# Reviewing substitutions in a nanobody against toxin CcdB

The target is toxin CcdB from Sphingomonadales.

Target sequence: MARFGVYLLPNGGLVLDCQSDHVDNVGTRLVVPLLPPDDMPAGLPALHPCFDIEGKRLMMATHLAGAVHSRLLKQPVSMLHHHQDRIMRALDILLTGF

Starting nanobody, numbered sequentially along the chain: EVQLVESGGGLVQPGGSLRLSCAASGSIFRISFLAWYRQAPGKGRELVAGITPGGVKVYADSVKGRFTISRDNAKNTLYLQMNSLRPEDTAVYYCAFFLMNFATWEDYDYWGQGTLVTVSS

Co-folded model of the target and the binder:
């Protein structure tokens, strides 16, 4: 597992690992679903940024963040560390309103 | 009510091709992770290929470059094109749909009855 990795969960959910690699011994990781953009209303683009993942445009559904067991995050499908500023901006908006 | 019906299995020689189909009933096709699993005799069930609602495809390393997953949303049908088949691909192949509710983090899975693929000379 690695921060900003994109993982397919056993239940088919595609998620982005947003948790620091320095906090890796608590047994869980904070993840955000990556969903088709058509499923979310427009209005706050910085809260719901979109990324290209394996040639598909997917939206970070930041308001649906949740915890999963770390053991479920084995082989990443993709890595989004080059988008860290946009990912962290979305989380800041969710947590602080800015 | 979700029902999944596989077809297209059979006996094929090594190097041959088969196309599996999975016809679905019900309304969850477009919003599910759609997958093919297989189970060889004496082994556990393994993911072969899957396609997310957003269209991201995943493949087991053992089938990359040989198998292609696709879907037809108008017909509610999932496909697996299997090329360059090997004896190791012999298994019962299952269609599976996974529905994840991210608001509650509950999930549901639906499975077909399986279709046998035998690769033998």
């Amino acid at each position: 597992m690695a921060r900003f990795g994109v993982y397919l969960l056993p239940n088919g959910g595609l998620v982005l690992d947003c948790q620091s690699d320095h906090v890796d011994n608590v047994g869980t990781r904070l993840v955000v679903p990556l969903l088709p953009p058509d499923d979310m209303p427009a209005g706050l683009p910085a809260l719901h940024p979109c990324f290209d993942i394996e040639g598909k445009r997917l939206m970070m559904a930041t308001h649906l963040a949740g915890a999963v067991h770390s053991r479920l995050l084995k082989q990443p499908v993709s890595m989004l560390h080059h988008h860290q500023d946009r990912i962290m901006r979305a989380l800041d908006i969710l947590l602080t309103g800015f | 009510e979700v029902q999944l019906v596989e077809s297209g299995g059979g006996l094929v020689q090594p190097g041959g091709s088969l196309r599996l189909s999975c016809a679905a009933s019900g309304s969850i096709f477009r919003i599910s992770f759609l997958a093919w699993y297989r189970q060889a005799p004496g082994k556990g069930r393994e993911l072969v290929a899957g396609i997310t609602p957003g269209g991201v495809k995943v493949y087991a390393d053992s089938v990359k470059g040989r198998f292609t997953i696709s879907r037809d949303n108008a017909k509610n049908t999932l496909y697996l094109q299997m090329n360059s088949l090997r004896p190791e691909d012999t298994a019962v192949y299952y269609c599976a749909f996974f529905l994840m509710n991210f608001a509650t983090w509950e999930d549901y899975d639906y499975w077909g009855q399986g279709t046998l693929v035998t690769v033998s000379s």

All structures and binding effects described here are computed, not measured in a laboratory.

## Step 1: F102Y

Binder Phe102, in CDR3, rests against target Gly13, Val15, Pro33, Leu35 and Leu64. Tyrosine is predicted to be helpful, and F102Y enters the baseline. The ring keeps target Pro33, Leu35 and Leu64 but leaves Gly13 and Val15. No hydrogen bond appears for the hydroxyl, so the benefit may lie in how the ring sits on this hydrophobic patch.

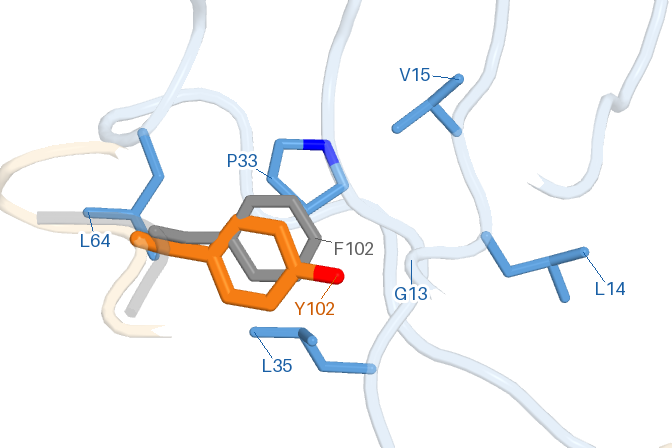
F102Y beside target Gly13, Val15, Pro33, Leu35 and Leu64, with the old side chain gray, the new one orange and target residues blue. Only one of the repeated predictions is pictured each time, with dashes for its possible hydrogen bonds; the description keeps to bonds found in a majority of the models.

## Step 2: P53I

In CDR2, binder Pro53 lies against target Pro36. Isoleucine is predicted to be harmless but no improvement, so the baseline stands. It keeps that contact, and binder Thr52 now reaches target Leu14. One modest nonpolar side chain apparently serves as well as the other.

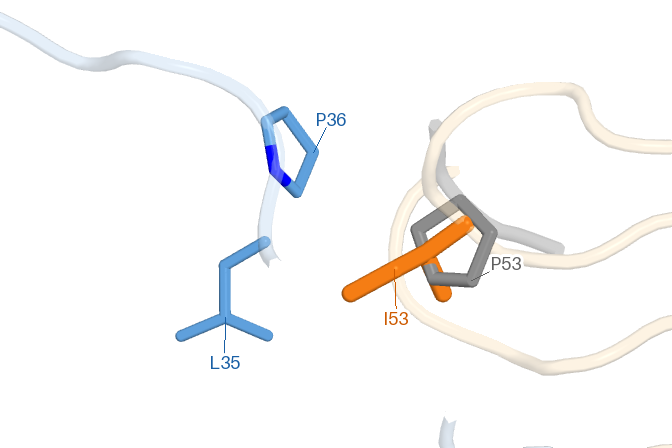
P53I with target Leu35 and Pro36.

## Step 3: P53F

Phenylalanine now replaces binder Pro53, the partner of target Pro36. This design ranks worse. The Pro36 contact survives, and binder Phe33 and Thr52 pick up target Asn11 and Leu14, respectively, but binder Tyr102 loses target Leu64. The bulkier ring may shift the binder at CDR3's expense.

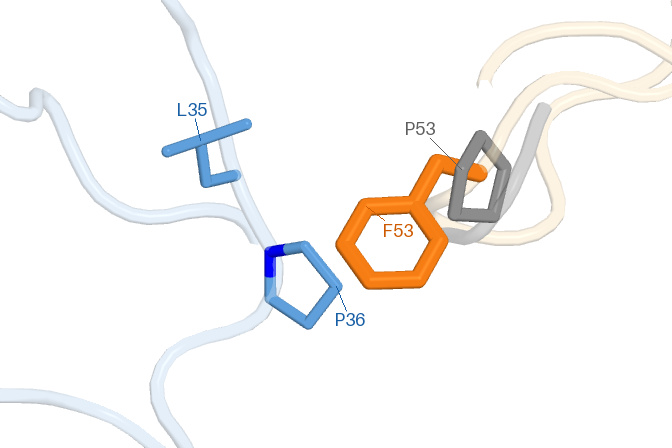
P53F with target Leu35 and Pro36.

## Step 4: G55W

Binder Gly55, in CDR2, only grazes target Lys56. Tryptophan brings a predicted loss, even though its ring lies against that lysine. The loop may depend on glycine's backbone freedom more than it benefits from added contact.

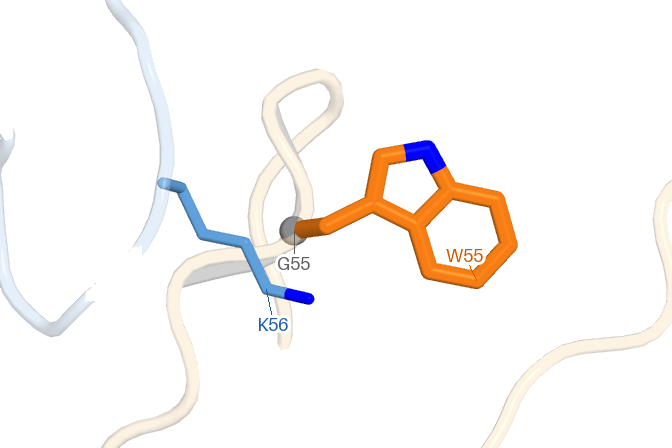
G55W next to target Lys56.

## Step 5: G55V

Valine is tried in place of binder Gly55, with its faint touch on target Lys56. The predicted loss is large, and no reliable bound arrangement emerges. Valine branches close to the backbone, which would be especially awkward in a turn that needs glycine.

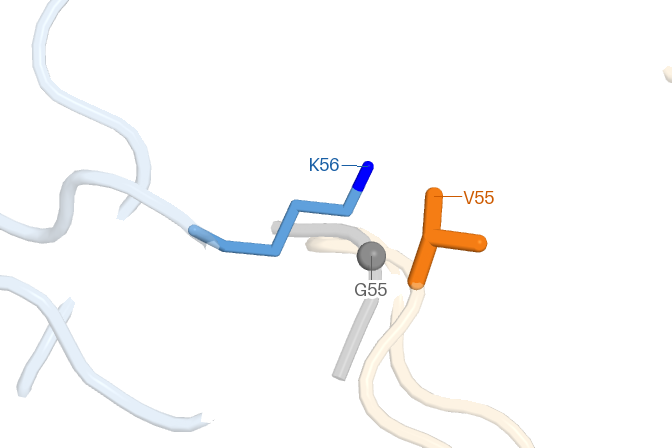
G55V next to target Lys56.

## Step 6: M100F

Binder Met100, in CDR3, makes only marginal contact with target Asn11 in the baseline. Phenylalanine is predicted to be harmful. It does settle against Asn11, and binder Tyr102 gains a hydrogen bond to the backbone of target Leu14, so the contacts do not explain the loss.

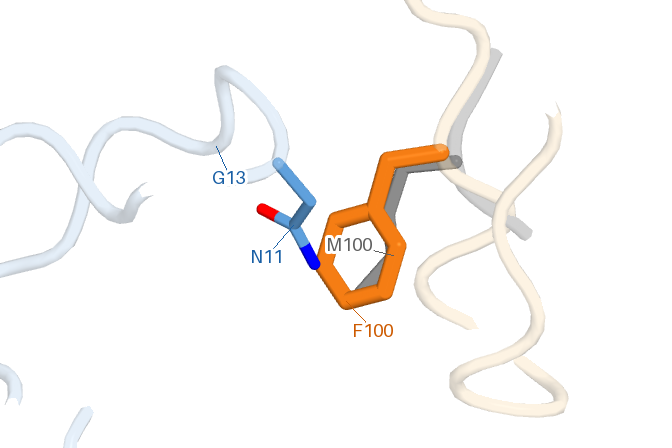
M100F near target Asn11 and Gly13.

## Step 7: Y102L

Leucine replaces binder Tyr102, which covers target Pro33, Leu35 and Leu64. The variant ranks far worse, and its position on the target is uncertain. Hydrophobicity alone seems insufficient where a broad, flat ring used to sit.

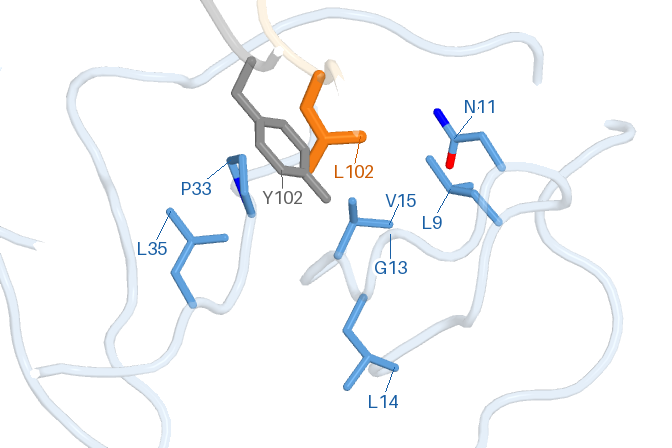
Y102L among target residues including Val15, Pro33 and Leu35.

## Step 8: F98W

Binder Phe98, in CDR3, leans on target Asn11. Tryptophan gives a predicted gain, making F102Y/F98W the baseline. It still meets Asn11, while binder Trp105 gains contact with target Ala65 and a hydrogen bond to the backbone of target Leu64. The larger ring may therefore act indirectly, by shaping CDR3.

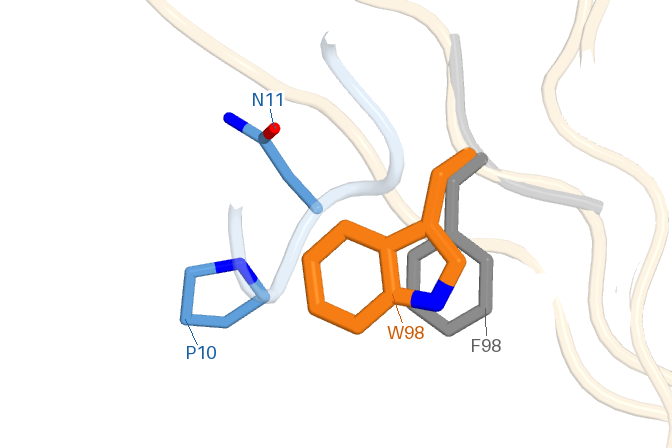
F98W beside target Pro10 and Asn11.

## Step 9: G55R

Arginine takes the place of binder Gly55, which brushes target Lys56. The design ranks worse, although the arginine reaches the lysine. Their like charges may contribute, but uncharged replacements also rank below glycine, so backbone preference is the likelier common cause.

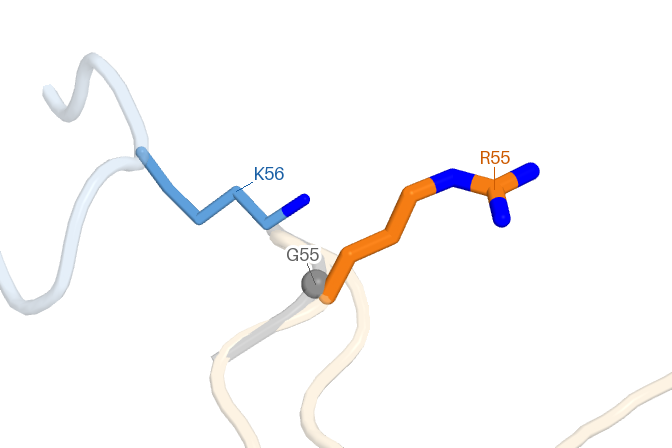
G55R next to target Lys56.

## Step 10: W105F

Binder Trp105, in CDR3, contacts target Val15, Val31, Pro33, Ala65, Gly66 and Val68, and hydrogen-bonds to the backbone of Leu64. Phenylalanine is predicted to be very harmful. It merely skims target Leu64 and Gly66, though binder Met100 moves closer to target Asn11. The smaller ring lacks tryptophan's NH donor and probably cannot fill the site.

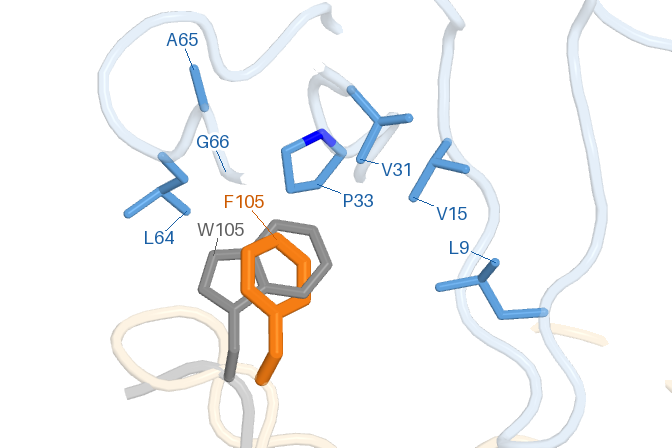
W105F among target Val15, Val31, Pro33, Leu64, Ala65 and Gly66.

## Step 11: Y102F

With Trp98 now present, binder Tyr102, on target Pro33, Leu35 and Leu64, reverts to phenylalanine. The result is a predicted loss. The ring regains target Gly13 and Val15 but leaves Leu64, and binder Trp105 loses target Pro33, Ala65 and its backbone hydrogen bond. Tyrosine appears to help seat the nearby tryptophan.

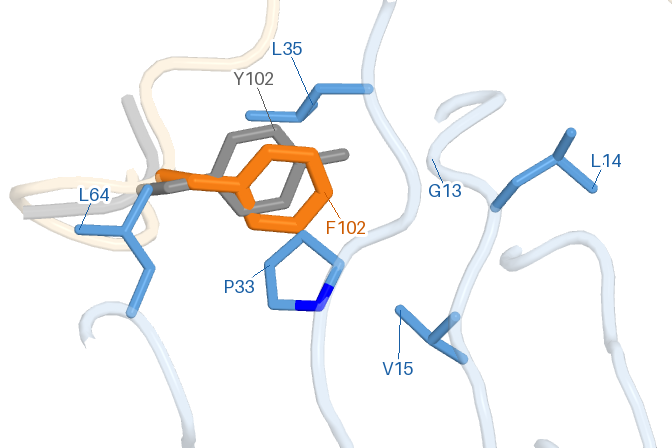
Y102F beside target Gly13, Val15, Pro33, Leu35 and Leu64.

## Step 12: Y102M

Methionine is substituted for binder Tyr102 over target Pro33, Leu35 and Leu64. A large predicted loss follows, with no dependable model of the complex. Together with leucine, this suggests that the position needs an aromatic ring.

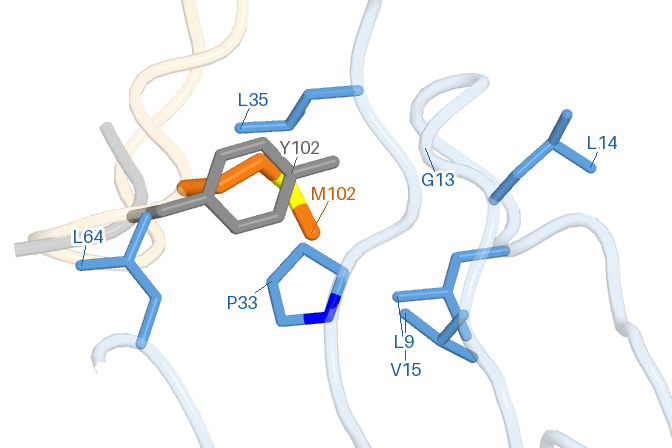
Y102M among target residues including Pro33, Leu35 and Leu64.

## Step 13: W105L

Leucine replaces binder Trp105, which spans the target patch around Val15, Val31 and Pro33 and bonds to the Leu64 backbone. This ranks far worse, and the binder cannot be placed with confidence. Like phenylalanine, leucine offers less surface and no side-chain donor, and either shortfall could matter.

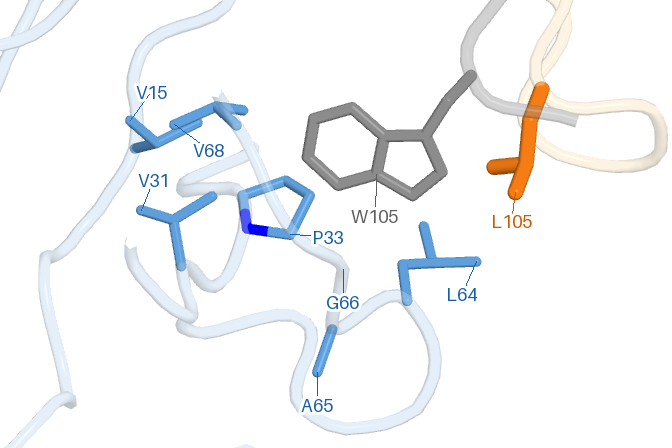
W105L among target Val15, Val31, Pro33, Leu64, Gly66 and Val68.

## Step 14: V56K

Binder Val56, in CDR2, nestles against target Leu14, Glu54 and Lys56. Lysine is predicted to be strongly harmful and yields no trustworthy binding mode. Although target Glu54 offers an opposite charge, a long charged side chain probably fits poorly beside the leucine and the target's own lysine.

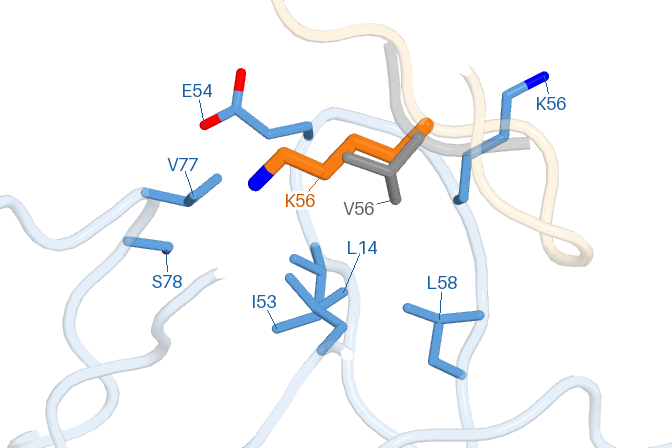
V56K, overlaid on the baseline's pose, near target Leu14, Glu54 and Lys56.

## Step 15: M100I

Isoleucine replaces binder Met100, still only lightly touching target Asn11. The design ranks better, and M100I joins the baseline. Ile100 sits against Asn11, but so does the lower-ranked phenylalanine, so contact alone is not the explanation. A compact, branched side chain may fit better or steady the loop.

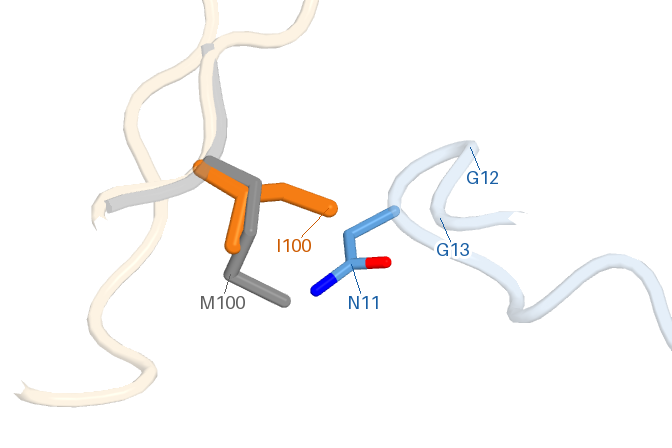
M100I near target Asn11, Gly12 and Gly13.

## Step 16: G54M

Binder Gly54, in CDR2, has glancing contacts with target Pro36, Lys56 and Leu58. With methionine, the predicted loss is large. The new side chain presses on target Pro36 and Leu58, and binder Phe33 gains target Asn11. These contacts do not account for the drop, which may reflect crowding or strain in the turn.

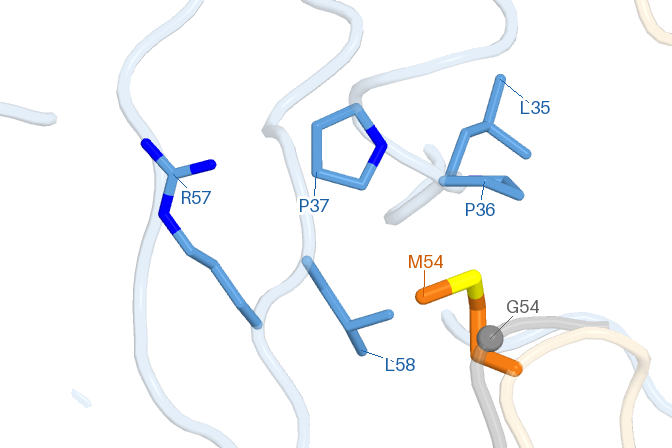
G54M near target Leu35, Pro36 and Leu58.

## The resulting design

The best design is F102Y/F98W/M100I. It ranks far better than the starting nanobody, and its interface is predicted with confidence.

Final sequence: EVQLVESGGGLVQPGGSLRLSCAASGSIFRISFLAWYRQAPGKGRELVAGITPGGVKVYADSVKGRFTISRDNAKNTLYLQMNSLRPEDTAVYYCAFWLINYATWEDYDYWGQGTLVTVSS

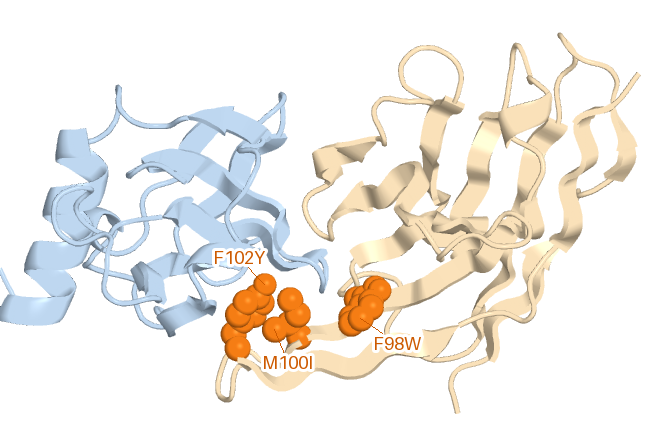
The whole final complex, with the target pale blue, the binder pale orange and the substituted side chains as orange spheres.

## What CcdB wants from a binder

The predictions favor aromatic CDR3 residues on the target's hydrophobic surface. Binder position 102 does best as tyrosine, on target Pro33, Leu35 and Leu64. Position 105 needs tryptophan, which covers target Val15, Val31, Pro33 and Gly66 and hydrogen-bonds to the Leu64 backbone. Aliphatic replacements at either position, or phenylalanine at 105, bring large predicted losses.

Around target Asn11, the favored binder residues are Trp98 and the compact Ile100. Binder Asp107 hydrogen-bonds to that asparagine, while binder Phe33 meets target Leu8 and Gly12 and binder Val58 also meets Leu8. These last positions remain untested.

In CDR2, the predictions favor keeping Gly54 and Gly55, a modest nonpolar residue at 53 against target Pro36, and Val56 against target Leu14, Glu54 and Lys56. They argue against side chains on the glycine turn, lysine at binder position 56, and phenylalanine at 53 or 100, even where the substitution adds contact.